The target was a carrier domain-containing protein from Streptomycetaceae, possibly a single domain of it: MPVTAYPGLVAFIADKAEIPIEEVDPERTLEDLSLDSLTLIEIALYIQRAYGIEVPEGDLVLGQKLSEWAAYLDERSGR

The starting design was a helical minibinder of 82 residues: SMLLRALDTLFLLSKKLYGSFSSNQKRRFQRNFIDIAQEIAEDNSSPRKKSQIESLIKRVEKDASLETIEEVHKEIVRIMNN

Backbone model:
């Protein structure tokens, strides 16, 4: 699923990066958006609370593209 | 519980990175921990458990060291599993 299938996550990231939602490009990384490792943890918390998915240490990294985060969510969510 | 899992995720991941946190990051971690613990207390149907968790939150508000947060985290888990 593309990252646009997760509008809540996109909105959360846009808010943390202080940019408009339309500027949250799937080919960008959290590092590209100047977000830090604590924000990565905050995103993991969002994912767990919004989608019911546990996010173990090391599954999400700052250098990962937003499209790769969407693929991660697809794989771990129940179908 | 979703809130307890959120608290676990926050603590376990933050503990591993804590040595690299700036002062601002430590303050954000501490605020996030307190906020989630407060939500656990507010969502709890047991007045006894709510009161116990609120007392633990006050300990973190007075001393937000990693050691205190770790002790409080363990106690909240114990309370919520019983």
């Amino acid at each position: 699923m593309p990252v646009t299938a997760y509008p809540g996550l996109v909105a959360f990231i846009a808010d943390k990066a202080e940019i408009p939602i339309e500027e949250v490009d799937p080919e960008r990384t959290l590092e590209d958006l100047s977000l830090d490792s604590l924000t990565l943890i905050e995103i993991a918390l969002y994912i767990q609370r919004a989608y019911g998915i546990e996010v173990p240490e090391g599954d999400l990294v700052l250098g990962q593209k937003l499209s790769e985060w969407a693929a991660y969510l697809d794989e771990r969510s129940g179908r | 519980s979703m809130l307890l899992r959120a608290l676990d995720t926050l603590f376990l991941l933050s503990k591993k990175l804590y040595g690299s946190f700036s002062s601002n990051q430590k303050r954000r971690f501490q605020r996030n921990f307190i906020d989630i613990a407060q939500e656990i207390a507010e969502d709890n149907s047991s007045p006894r458990k709510k009161s116990q968790i609120e007392s633990l939150i006050k300990r973190v508000e007075k001393d937000a060291s990693l050691e205190t947060i770790e002790e409080v985290h363990k106690e909240i888990v114990r309370i919520m599993n019983n």

The site centered on a target helix running from S37 to R49. It offered a hydrophobic stripe of L38, I41 and L45, with acidic D36 and E42 toward one end and Q48 and R49 at the other. A neighboring target loop added E54, V55, P56 and E57. The binder faced this surface with its first two helices.

All structures and outcomes here were predicted by computation, and none was measured in an experiment. Each design was made from, and compared with, the best one so far, called the reference.

## Design 1: R5T/A6E/S14L

R5T/A6E/S14L, all in the binder's first helix, had a strongly negative predicted effect. In the reference, binder R5 made a backbone hydrogen bond to target Q48, A6 rested against target R49, and S14 only grazed target L38 and I41. The mutant could not be placed reliably on the target, so there were no new contacts to explain the result, and no single mutation could be blamed.

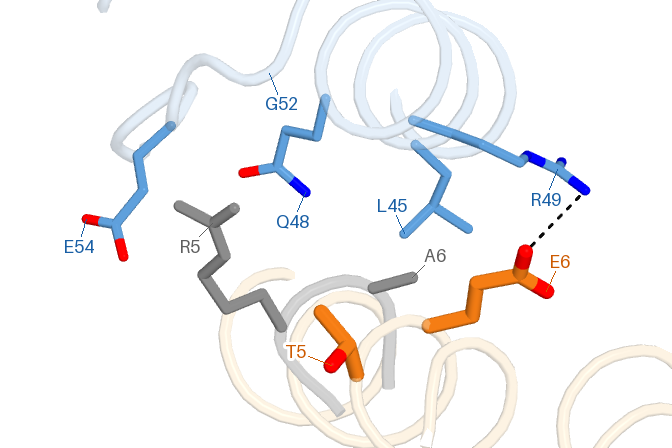
A6E and R5T near target L45, Q48, R49 and E54, with old side chains in gray, new ones in orange and target residues in blue. In every panel, a dashed line is a polar contact in that particular model; a bond that most other predictions lack is treated as absent in the text.

## Design 2: A6Q

The predicted effect of A6Q was large and positive. Where alanine had simply touched target R49, glutamine packed against target L45 and R49 and hydrogen-bonded to R49 and the backbone of L45. Nearby, binder M2 settled against target Q48, while binder R5 lost its backbone hydrogen bond to that residue.

Glutamine probably suited this spot because its methylene groups can cover nonpolar surface while its amide both donates and accepts hydrogen bonds. This design became the reference.

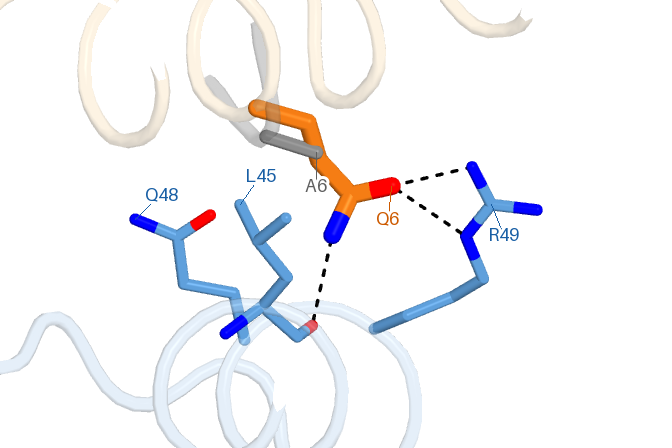
A6Q beside target L45, Q48 and R49.

## Design 3: K16Y/R28H/E39F

For K16Y/R28H/E39F, the predicted effect was strongly negative. Each mutation replaced a charged binder residue that had formed a salt bridge: K16 in the first helix with target E57, and in the second helix, R28 with target D36 and E42, and E39 with target R49. No trustworthy arrangement of the complex emerged. Lost charge pairing was a plausible cause, though the mutations could not be judged separately.

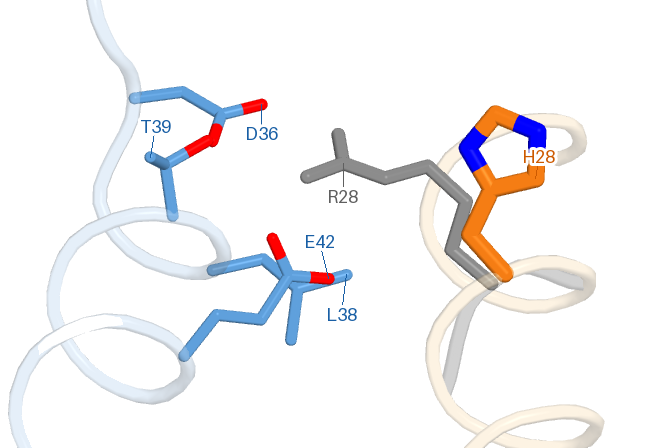
R28H laid onto the reference pose, with target D36, L38, T39 and E42.

## Design 4: Q6L/K16L/Q25N

Combining Q6L/K16L/Q25N gave a large negative predicted effect. The leucines could supply neither the hydrogen bonds of binder Q6 nor the salt bridge from binder K16 to target E57. In the second helix, Q25N shortened a side chain that had hydrogen-bonded to target D36. The binder's position became uncertain, so the loss of polar contacts was only a likely explanation.

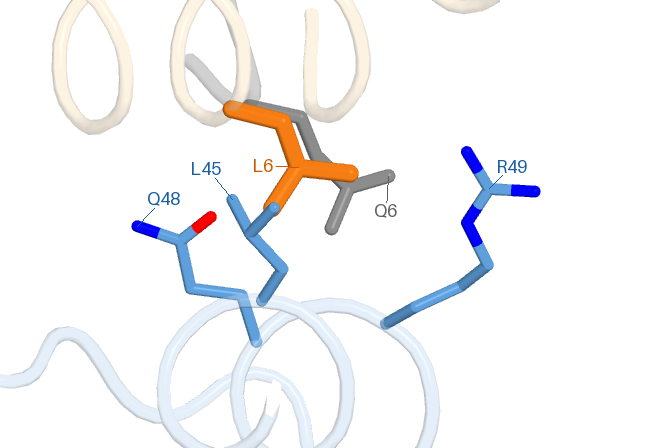
Q6L overlaid on the reference pose, next to target L45, Q48 and R49.

## Design 5: R5L/Q25Y/N32R

The predicted effect of R5L/Q25Y/N32R was also strongly negative. In the reference, binder R5 formed a salt bridge with target E54, while binder Q25 and N32 hydrogen-bonded to target D36 and E42, respectively. An arginine near E42 might look attractive on charge alone, but this combination yielded no dependable model of the complex, leaving the cause unresolved.

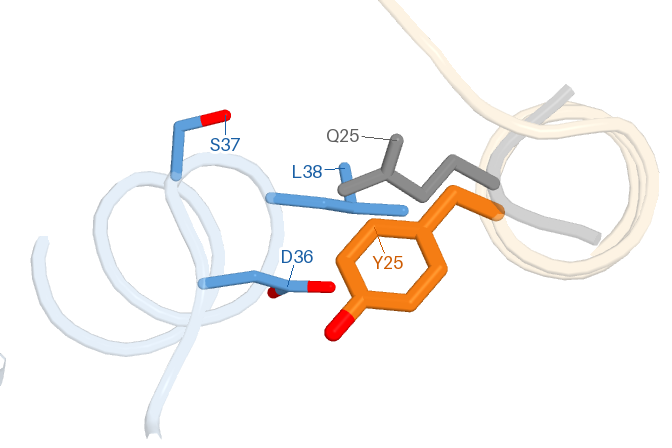
Q25Y placed on the reference pose, with target D36, S37 and L38.

## Design 6: L3Q/R5N/Q25M

L3Q/R5N/Q25M was roughly neutral in its predicted effect. Binder L3 had hardly reached target R49, and glutamine there made no stable contact. R5N gave up the salt bridge to target E54, and Q25M traded a hydrogen bond to target D36 for packing against D36 and L38.

Either those polar contacts mattered little or the methionine's packing offset their loss. The reference stayed as it was.

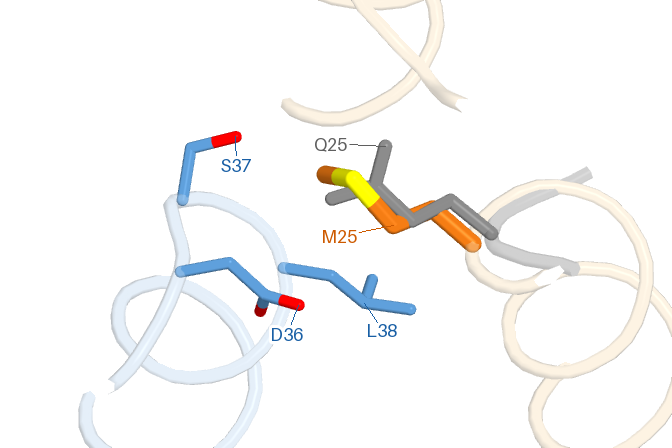
Q25M alongside target D36, S37 and L38.

## Design 7: F21W/N32L/V72A

With F21W/N32L/V72A, the predicted effect was positive. F21, in the loop between the binder's first two helices, had only brushed target S37 and L38. Tryptophan, with its larger ring system and an NH group, packed against target L38 and I41 and hydrogen-bonded to S37. N32L exchanged a hydrogen bond to target E42 for packing against E42 and L45. Position 72, in the binder's fourth helix, had no lasting target contact before or after.

Better coverage of the hydrophobic stripe probably outweighed the loss of packing between binder K16 and target E57, although no mutation could be credited alone. All three were carried into the new reference.

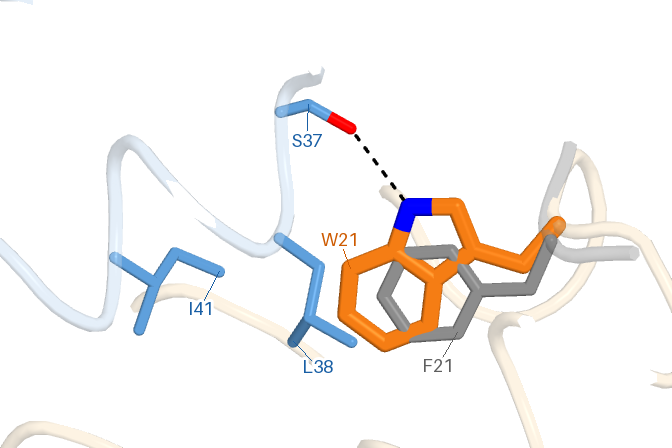
F21W with target S37, L38 and I41.

## Design 8: Q6L

On its own, Q6L had a negative predicted effect. Leucine lay against target L45, Q48 and R49, but could not reproduce glutamine's hydrogen bonds to Q48, R49 and the L45 backbone. Binder M2 also lost its packing on target Q48, while binder R5 regained its backbone hydrogen bond there. Because the two side chains are similar in size, the comparison suggested that glutamine's amide contributed something that packing could not replace.

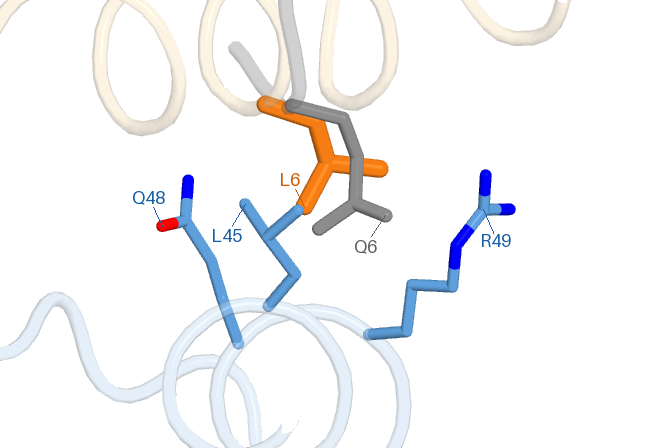
Q6L facing target L45, Q48 and R49.

## Design 9: I36F

The predicted effect of I36F, in the binder's second helix, was negative. Isoleucine had made only glancing contact with target L45, and phenylalanine packed against it. Binder L13 also gained contact with target L60, but binder Q6 lost its packing on L45. The ring may have competed with Q6 for the same target leucine, gaining its own contact at the expense of a more useful one.

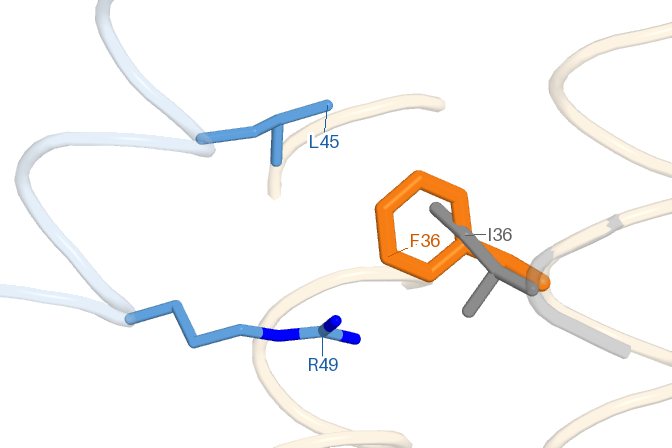
I36F near target L45 and R49.

## Design 10: L32I

L32I left the prediction essentially unchanged. The binder side chain kept its contact with target E42 but shifted from target L45 to L38. Elsewhere, binder K16 regained packing on target E57, while binder Q6 and L10 lost theirs on target R49 and L45, respectively. Position 32 seemed to tolerate either branching pattern, and the reference kept its leucine.

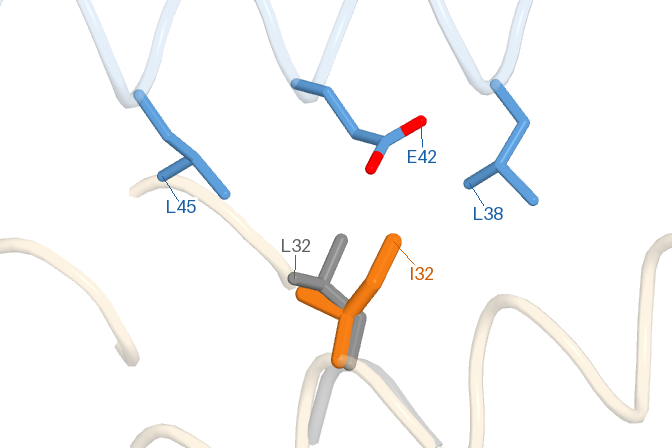
L32I among target L38, E42 and L45.

## Design 11: L10V

Shortening a first-helix side chain with L10V produced a negative predicted effect. Valine kept the contact with target L45 and added target I41, and binder L17 and I36 picked up target S37 and L45. However, binder M2 came away from target Q48 and R49, and binder Q6 lost its hydrogen bond to the L45 backbone. The smaller residue may have let the helix settle differently, at a cost to the contacts near its start.

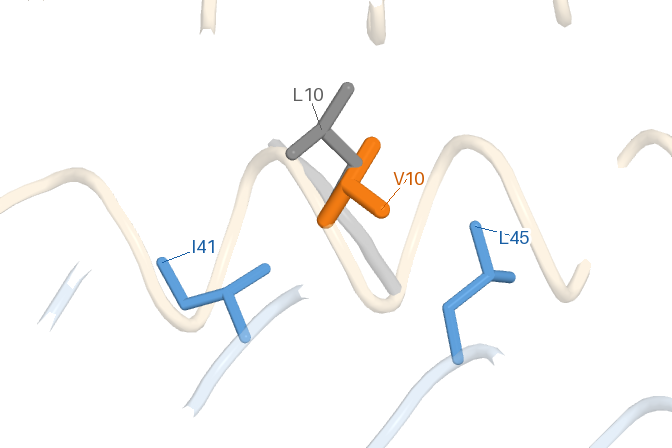
L10V next to target I41 and L45.

## Design 12: R28F

For R28F, the predicted effect was large and negative. The binder's arginine had formed salt bridges with target D36 and E42, hydrogen-bonded to T39 and leaned on L38. Phenylalanine only packed against L38 and E42. Binder L32 also lost contact with target E42, though binder Q25 gained packing on target L38.

This mutation isolated the importance of position 28. The target's acidic patch appeared to need a positive charge and hydrogen-bond donors, and a phenyl ring offers neither.

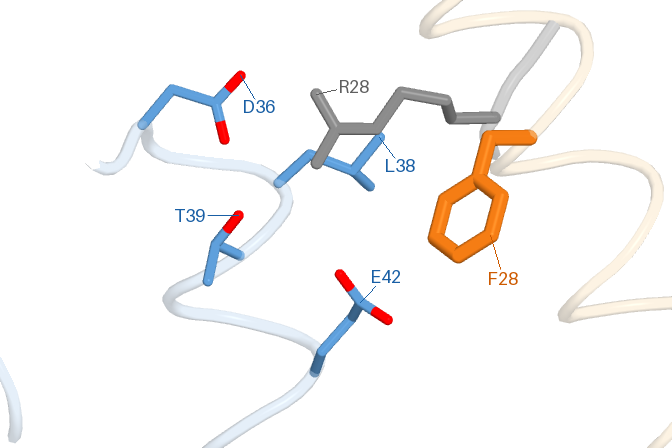
R28F with target D36, L38, T39 and E42.

## Design 13: L13A

L13A had a negative predicted effect. From the binder's first helix, leucine had spanned I41 on the target helix and E57 on the target loop, whereas alanine reached only I41. Binder Q6 also lost its hydrogen bond to target R49, while binder R5 gained packing on target E54. A methyl group was probably too short to engage both parts of the site.

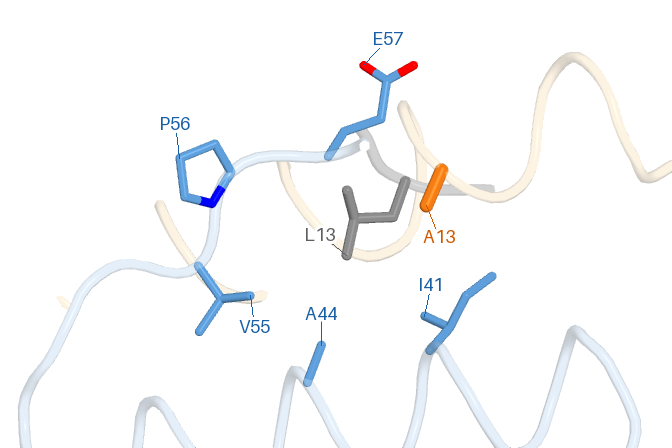
L13A near target I41, A44, V55, P56 and E57.

## Design 14: L13R

At the same position, L13R had a positive predicted effect. Arginine kept the packing on target I41 and replaced the E57 contact with a hydrogen bond to the backbone of target V55. Binder K16 now packed against target E57, and binder F29 against target L38.

The new arginine formed no salt bridge despite the acidic residues nearby. Its advantage more likely came from reach, with the aliphatic stem standing in for leucine and the polar tip meeting the loop backbone. This design became the reference.

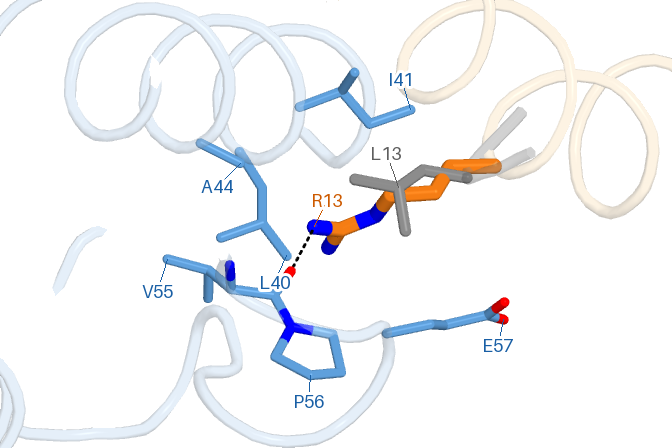
L13R near target L40, I41, A44, V55, P56 and E57.

## Design 15: L3A/Q6D/R13N

Together, L3A/Q6D/R13N had a strongly negative predicted effect. Binder position 3 stayed at the fringe of the interface. Aspartate at position 6 gained a salt bridge with target R49 but lost the hydrogen bond to the L45 backbone. Asparagine at position 13 touched target I41 and E57 without bonding to V55.

Binder R5 and T9 made new contacts with target Q48, but binder M2, R5 and L10 parted from target Q48, E54 and L45, respectively. The added charge pair apparently could not make up for these losses, though the blame could not be divided among the mutations.

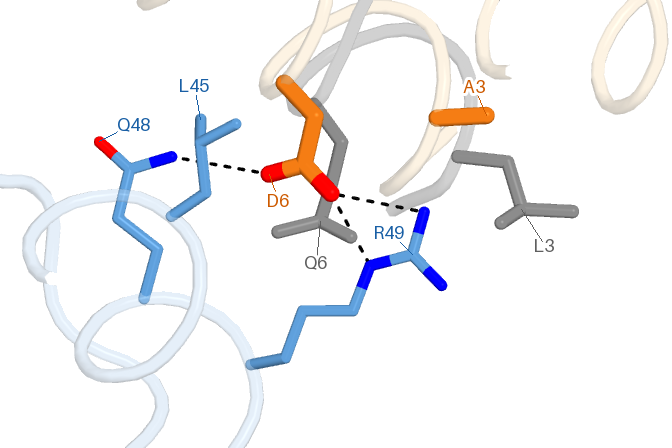
Q6D and L3A beside target L45, Q48 and R49.

## Design 16: Q6H/T9V/L10A

The predicted effect of Q6H/T9V/L10A was strongly negative. Histidine still packed on target L45 and R49 and hydrogen-bonded to R49, but lacked glutamine's bonds to Q48 and the L45 backbone. T9V kept its packing on target L45 and, with the hydroxyl gone, lost its hydrogen bond to Q48. L10A gave up target L45 and scarcely reached I41.

Binder M2 also lost target Q48 and R49, and binder L32 lost target E42. The combination probably stripped too much from around L45 and Q48 at once.

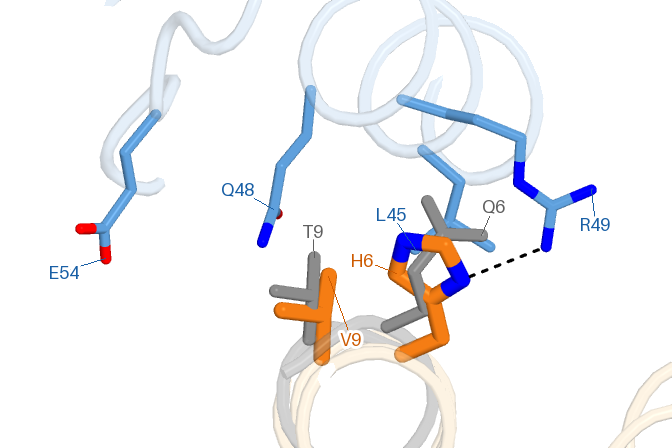
Q6H and T9V with target L45, Q48, R49 and E54.

## The final design

Design 14 was the best overall. It carried A6Q/L13R/F21W/N32L/V72A, had a confidently modeled interface, and showed a large positive predicted effect relative to the start.

Its sequence was: SMLLRQLDTLFLRSKKLYGSWSSNQKRRFQRLFIDIAQEIAEDNSSPRKKSQIESLIKRVEKDASLETIEEAHKEIVRIMNN

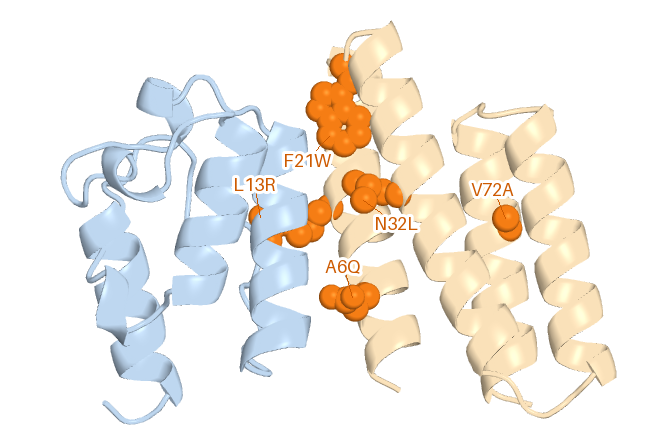
The whole final complex, with the target in pale blue, the binder in pale orange and side chains that differ from the start as orange spheres.

## What this target wanted

The predictions favored a binder that covered the target's hydrophobic stripe and secured its edges with long polar side chains. The clearest cases were glutamine at binder position 6, hydrogen-bonding around target L45, Q48 and R49, and arginine at binder position 28, pairing with target D36 and E42. Binder position 13 did best with an arginine reaching from target I41 to the V55 backbone.

Along the stripe, leucine was favored over valine at binder position 10. Tryptophan at 21 and leucine at 32 were favored as part of one combination, with isoleucine about as good at 32. Binder T9, K16 and E39 supplied polar partners for target Q48, E57 and R49, but were only changed alongside other residues, so their individual worth remained uncertain. Binder positions 3, 5 and 25 tolerated at least one set of replacements.

The predictions argued against hydrophobic substitutes at binder positions 6 and 28, shorter side chains at 10 and 13, and a bulky ring at 36. Extra contacts were a poor trade when they came at the cost of the hydrogen bonds made by binder Q6 or the salt bridges made by binder R28.